Side-chain replacements in a nanobody against D,D-heptose 1,7-bisphosphate phosphatase

The nanobody covered a surface of D,D-heptose 1,7-bisphosphate phosphatase from Bacillota built mostly of loops, with a short helical stretch. Acidic side chains lay there among leucines, isoleucines and a tyrosine. All structures were predicted, and every outcome was computed from them rather than measured.

Target sequence: MKVAFLDRDGTINLDYPDMDWKNVENPILLDGAITGMKLLNNQGFEIIIVSNQYIIGEGVITFEQFNSFHNQLLEVLAINNIRVLDSFICPHSRTDNCECCKPKTGLILQAIEKYPHIDLSESIMCGDSVSDLKCAKTMGLKFYGIDFGENAIKDLSCLPTLVR

Starting nanobody: EVQLVESGGGLVQPGRSLTLSCAASGFDFSIKYSGWYRQAPGKQRELVAAIGEVSTANADSVKGRFTISRDNAKNSIYLQMNSLRPEDTALYYCAASRRHRMSPEYWGQGTQVTVSS

The two are predicted to dock like this:
Amino acid sequence: MKVAFLDRDGTINLDYPDMDWKNVENPILLDGAITGMKLLNNQGFEIIIVSNQYIIGEGVITFEQFNSFHNQLLEVLAINNIRVLDSFICPHSRTDNCECCKPKTGLILQAIEKYPHIDLSESIMCGDSVSDLKCAKTMGLKFYGIDFGENAIKDLSCLPTLVR
Amino acid sequence: EVQLVESGGGLVQPGRSLTLSCAASGFDFSIKYSGWYRQAPGKQRELVAAIGEVSTANADSVKGRFTISRDNAKNSIYLQMNSLRPEDTALYYCAASRRHRMSPEYWGQGTQVTVSS
Repeated sequence: MKVAFLDRDGTINLDYPDMDWKNVENPILLDGAITGMKLLNNQGFEIIIVSNQYIIGEGVITFEQFNSFHNQLLEVLAINNIRVLDSFICPHSRTDNCECCKPKTGLILQAIEKYPHIDLSESIMCGDSVSDLKCAKTMGLKFYGIDFGENAIKDLSCLPTLVR
Repeated sequence: EVQLVESGGGLVQPGRSLTLSCAASGFDFSIKYSGWYRQAPGKQRELVAAIGEVSTANADSVKGRFTISRDNAKNSIYLQMNSLRPEDTALYYCAASRRHRMSPEYWGQGTQVTVSS
């Protein structure tokens, strides 16, 4: 099973400064996100979302606010015939020293434990931050950065031409 | 060289409506992310609504009452404000960003909305 591990904020949907998240009820999808995710599914990738959500543990938003936003995102993707296999999030404060906040690898390890047939050598990771790159590097995943890094892409719709 | 100019603020009674406008020069609203923020006296500036190419987002406190929209021909965004309440009293700012993050690079000077009897 090959997987595209996708960061959420700044990769699939519009990101915001931490304090603005308390006032964001629903997602705005980024340009190329729907097209790119459909193409990933058509090329045989399962999609797994992996997201740092330290604003939950830091008290900016509640779990209910996070779930409402995330479920609305999944509904928009489903209406567009995009399959998302699962989502793994780190809800911990940055001072909690958890093992799941990227660049640490705990979110990827949780995915492998739940889906032991994931083939990392055929899998990719995409994100918009250095924490995503470092996480991917530690796990041996091919990485594509939104507007940064060696394998920079403009948006998710550019992934199929860069995947190998 | 980017300028954002808000207009349409004023004094209104509770329950009435108001439309804010923001015109841009040196920035193209049709291809980027933009929104409305507000700042009440003694409060932090807060996001009210955001707009991308094909979708919008609203703060929970204004859901169902405020609608953001865009007119690409006029290179403008709007905030339609219905069922206004005294707590909507604030200085309203237009803001814009070129990136996949709404960390606005450009701000207008603001237009005052005052809701009182």

Residues are numbered sequentially along each chain, not by an antibody scheme. All replacements were in the binder, and each candidate was made from the best design so far, termed the template.

1. The first candidate combined Tyr33Gln in CDR1 with Ala57Ile in CDR2. Tyr33 had rested against target Leu14, Ile28 and Leu30 and hydrogen-bonded to the Asp31 backbone, while Ala57 had touched target Asn26 and Ile28. The modelled interface deteriorated sharply. Ile57 kept the alanine's contacts, but Gln33 reached only Leu14, and binder Asn58 lost a backbone bond to target Glu25. Removing the aromatic ring probably contributed.

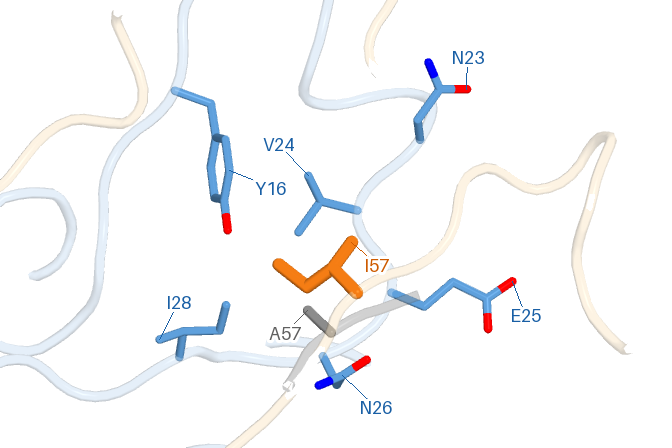
Ala57Ile near target Asn26 and Ile28, with the old side chain gray, the new one orange and target residues blue. In every panel, a dashed line is a polar contact in that particular model; the text follows the consensus of the predictions, so the two can differ.

2. Gly52Leu was paired with Arg101Tyr in CDR3. Gly52 had grazed target Ile28, and Arg101 had lain against target Asp15 and Tyr16, forming a salt bridge with the aspartate. The pair was predicted to be severely damaging. The binder could not be placed reliably, so crowding by leucine and loss of the charge remained conjectures.

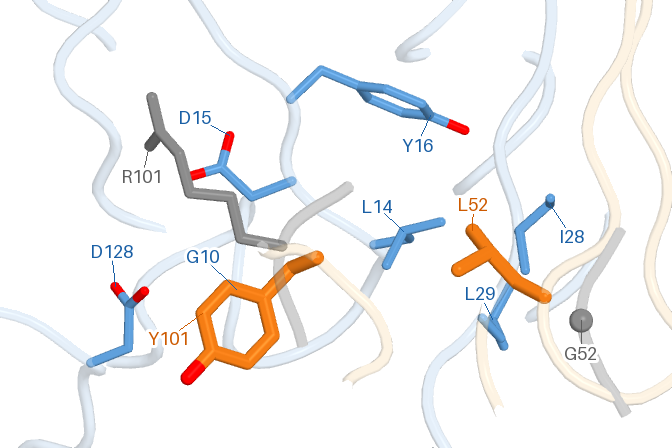
Gly52Leu and Arg101Tyr, laid onto the template's pose, with target Asp15, Tyr16 and Ile28.

3. Tyr33Trp and Arg101Pro replaced the ring on the target's hydrophobic patch and the partner of target Asp15. This candidate was predicted to bind far more weakly. No dependable binding geometry emerged. Tryptophan may have been too bulky, or proline may have distorted CDR3.

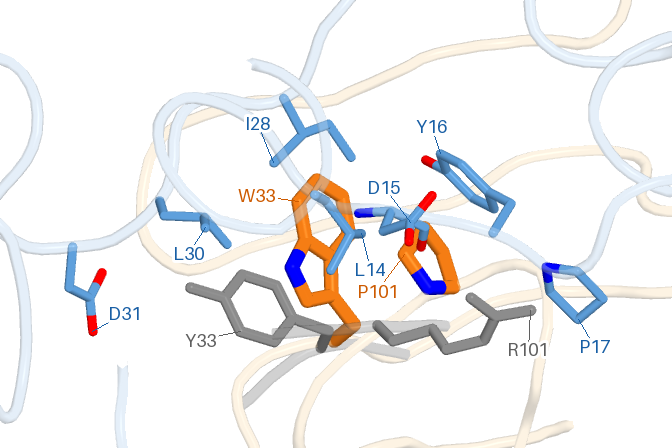
Tyr33Trp and Arg101Pro, laid onto the template's pose, with target Leu14, Asp15, Tyr16 and Leu30.

4. His100Met and Met102Val altered two residues whose backbones bonded to that of target Asp15. His100 had also contacted target Gly10, Leu30 and Ile146 and hydrogen-bonded to Asp128, while Met102 had covered target Leu14 and Tyr16. The modelled interface deteriorated greatly, and the binder's position became uncertain. Loss of either the polar group or the long methionine could have been responsible.

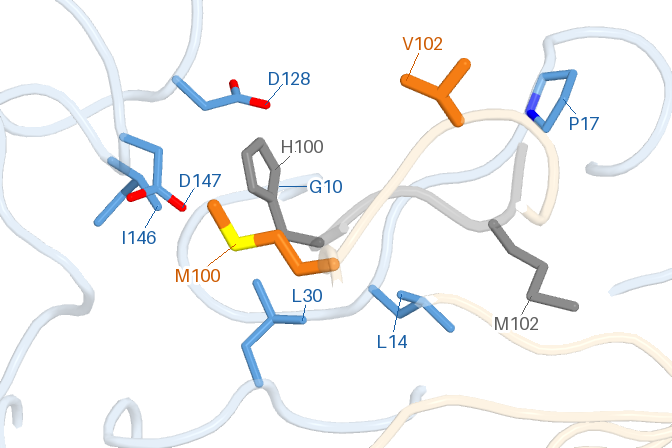
His100Met and Met102Val with target Gly10, Leu14, Leu30 and Asp128.

5. Glu53Ser and Thr56Ala both lay in CDR2. Glu53 had sat near the like charge of target Asp31, and the Thr56 backbone had bonded to target Asn26. The pair was predicted to be advantageous and entered the template. Ser53 hydrogen-bonded to Asp31, which also gained a salt bridge from binder Lys32. Ala56 kept the backbone bond, although binder Asn58 lost its bond to target Glu25. Relief of charge repulsion was a likely reason, but neither replacement was tested alone.

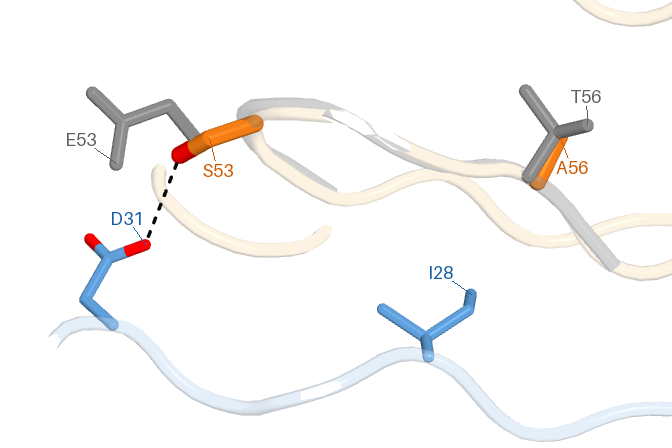
Glu53Ser and Thr56Ala with target Ile28 and Asp31.

6. Tyr33His and Ser53Asp changed two hydrogen-bond partners of target Asp31, of which the tyrosine also covered target Leu14 and Leu30. The candidate was predicted to bind more weakly. His33 retained only Leu14, and Asp53 returned a negative charge to the vicinity of Asp31. Both effects plausibly mattered.

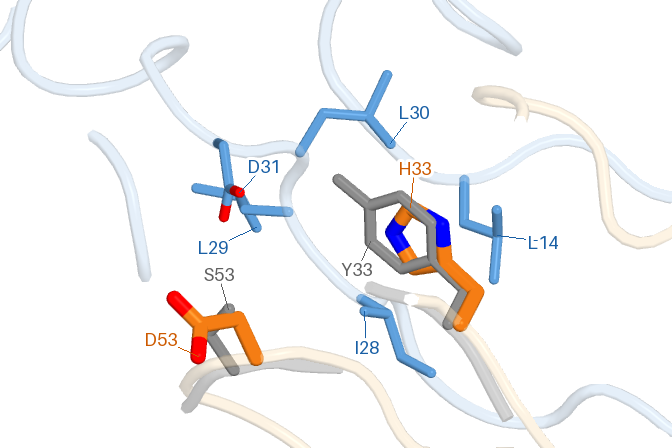
Tyr33His and Ser53Asp with target Leu14, Leu30 and Asp31.

7. Tyr33Val accompanied His100Tyr. Both old residues had touched target Leu30, and the histidine had bonded to target Asp128. The modelled interface deteriorated. Val33 touched only target Leu14. Tyr100 bonded to target Asp31 but gave up Gly10, Asp128 and Ile146, and the salt bridge from binder Lys32 disappeared. The new bond apparently did not repay these losses.

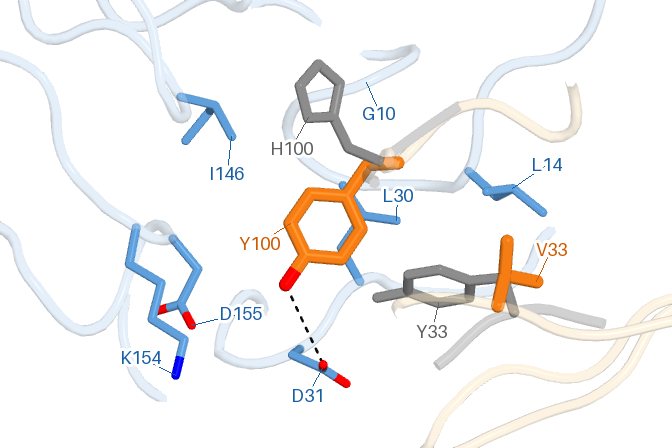
Tyr33Val and His100Tyr with target Gly10, Leu14, Leu30 and Asp31.

8. Tyr33Val was next combined with Arg101His, replacing the ring over target Leu30 and the charge beside target Asp15. The predicted damage was large. Val33 again reached only target Leu14. His101 contacted target Asp15, Tyr16 and Pro17 and bonded to the Tyr16 backbone, but formed no salt bridge. Binder Lys32 lost its salt bridge and His100 its hold on target Asp128, suggesting a wider disturbance.

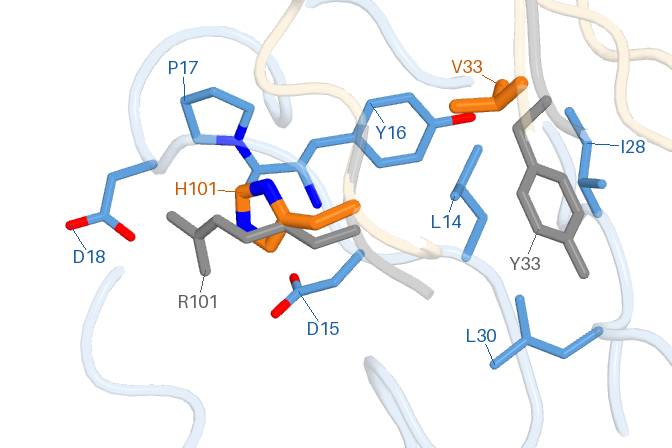
Tyr33Val and Arg101His with target Leu14, Asp15, Tyr16 and Pro17.

9. Ser53Tyr and Ser55Ile enlarged two serines, the first bonded to target Asp31 and the second brushing target Pro27, Ile28 and Leu29. Binding was predicted to be much weaker. The nanobody adopted a different pose, with both new residues against target Asp147. The bulkier side chains may not have fitted the original arrangement.

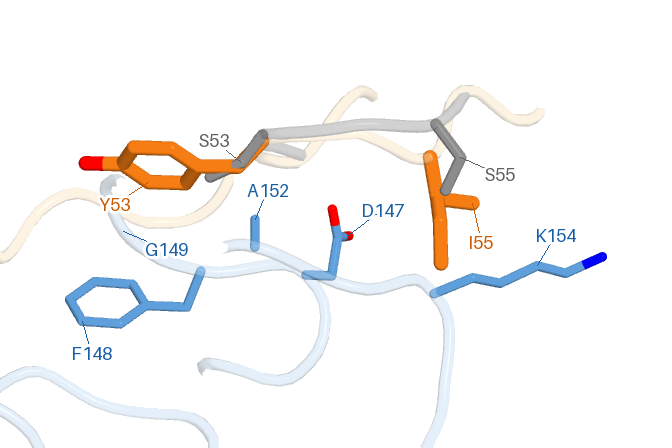
Ser53Tyr and Ser55Ile, with the template laid onto the candidate's pose, beside target Asp147, Phe148 and Lys154.

10. Ala57Asn was made with Asn58Tyr. Ala57 had rested on target Ile28, whereas Asn58 had only skimmed target Asn23, Glu25 and Asn26. The modelled interface improved, and both replacements were carried forward. Asn57 hydrogen-bonded to the backbones of Asn23, Glu25 and Asn26 and lay against Val24 and Ile28. Binder framework residues Tyr37 and Leu47 gained contact with target Asp20. Tyr58 stayed peripheral, so the amide's fit to exposed backbone seemed the likelier explanation, although it was not isolated.

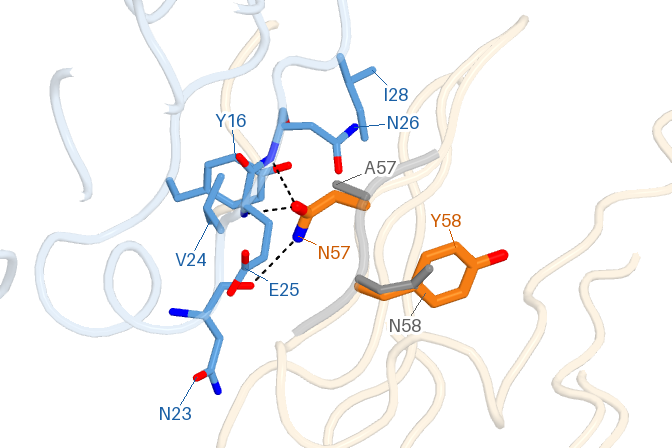
Ala57Asn and Asn58Tyr with target Asn23, Val24, Glu25, Asn26 and Ile28.

11. Tyr58Pro and Arg101Ser replaced that peripheral tyrosine and the arginine lying on target Asp15 and Tyr16. The pair was predicted to be damaging. Pro58 made no persistent contact, and Ser101 touched only Asp15, without a salt bridge. Bonds from binder Tyr37 to target Asp20 and from binder Ala56 to target Asn26 also vanished. The short serine, a proline-induced change in CDR2, or both may have been the cause.

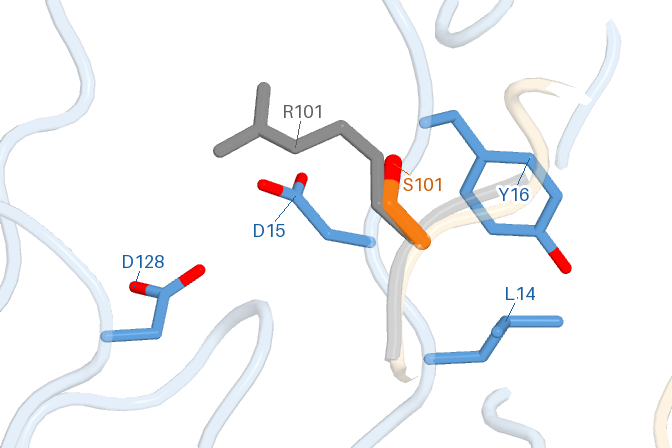
Arg101Ser with target Asp15 and Tyr16.

12. His100Asn and Pro104Asp both lay in CDR3. His100 had sat among target Gly10, Leu30, Asp128 and Ile146, while Pro104 had no lasting target contact. The candidate was predicted to bind more tightly and became the template. Asn100 gave up Ile146 but kept the bonds to target Asp15 and Asp128 and added one to the Gly10 backbone. A compact amide appeared to suit this polar site. Asp104 stayed clear of the target, though an indirect contribution could not be excluded.

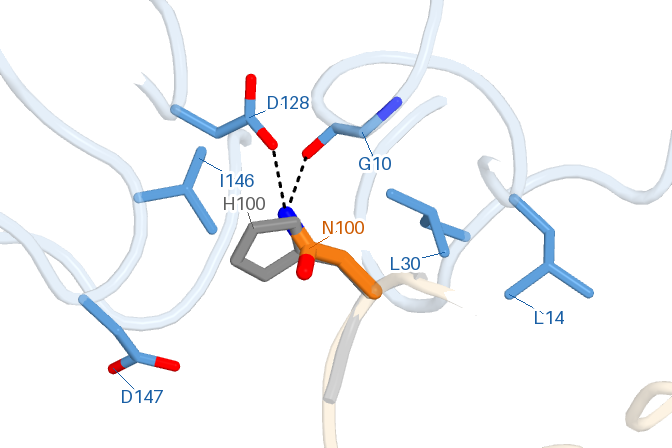
His100Asn with target Gly10, Leu30, Asp128 and Ile146.

13. Asn57Tyr and Asn100Leu replaced two amides, one bonded to the target backbone at Asn23, Glu25 and Asn26, the other to target Gly10 and Asp128. The modelled interface deteriorated severely. No trustworthy pose was obtained, so loss of these hydrogen bonds could only be suspected as the cause.

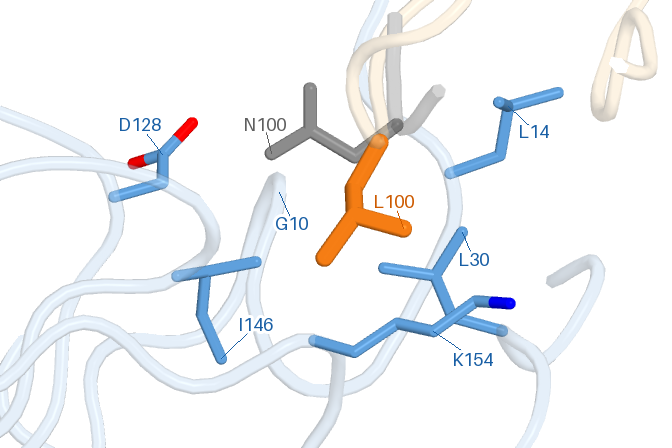
Asn100Leu with target Gly10, Leu30 and Asp128.

14. Asn57Leu and Asn100Leu exchanged the same hydrogen-bonding amides for nonpolar groups of similar size. Weaker binding was predicted. Leu57 still touched target Val24 and Ile28, and Leu100 touched target Gly10, Leu30 and Ile146 and kept its backbone bond to Asp15. The side-chain hydrogen bonds were gone, suggesting that packing alone was insufficient at one or both sites.

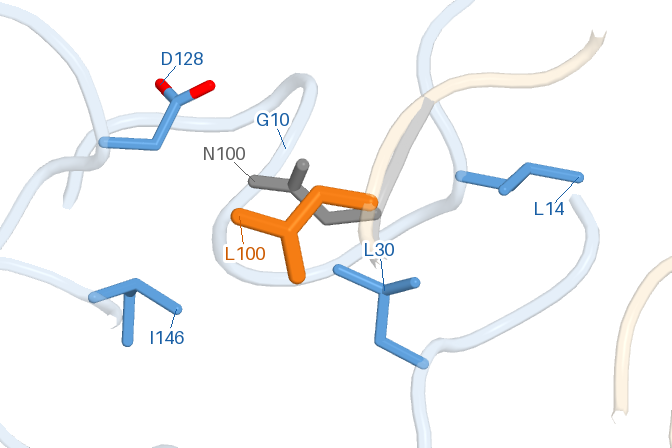
Asn100Leu with target Gly10, Leu30, Asp128 and Ile146.

15. Ser53Lys was combined with Arg99Thr. In this template Ser53 made only glancing contact with target Asp31, as Arg99 did with target Leu30 and Asp147. The pair was predicted to be tolerated, with essentially no change, and the template was retained. Lys53 formed a salt bridge with Asp31, and Thr99 grazed target Leu14. The contacts did not explain why the added bridge brought no net gain.

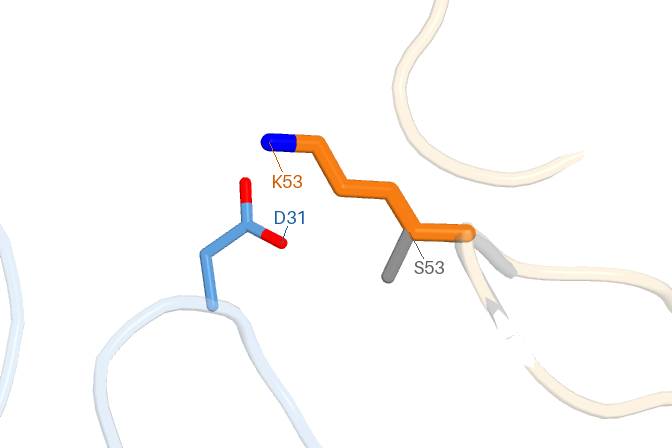
Ser53Lys with target Asp31.

The best design was candidate 12, carrying Glu53Ser, Thr56Ala, Ala57Asn, Asn58Tyr, His100Asn and Pro104Asp. Its interface was modelled with confidence, and it was predicted to bind far more tightly than the starting nanobody.

Final sequence: EVQLVESGGGLVQPGRSLTLSCAASGFDFSIKYSGWYRQAPGKQRELVAAIGSVSANYADSVKGRFTISRDNAKNSIYLQMNSLRPEDTALYYCAASRRNRMSDEYWGQGTQVTVSS

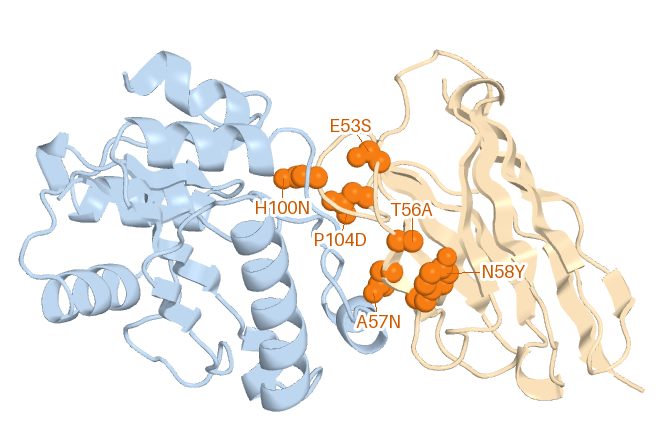
The whole final complex, with the target pale blue, the binder pale orange and side chains that differ from the start as orange spheres.

Because replacements came in pairs, the preferences of single positions remained inferences. The predictions favored asparagine at binder position 57, bonded to the target backbone at Asn23, Glu25 and Asn26, and at position 100, bonded to target Gly10 and Asp128. They favored retaining Tyr33 over target Leu14, Ile28 and Leu30, and the long side chains of Arg101 and Met102 along target Leu14, Asp15 and Tyr16, although the arginine's salt bridge was absent from the final model. Near target Asp31, which paired with binder Lys32, position 53 accepted serine or lysine. The predictions disfavored an acid at 53, bulky hydrophobic residues at 53 and 55 together, and nonpolar side chains or tyrosine in place of the compact hydrogen-bonding groups at 57 and 100.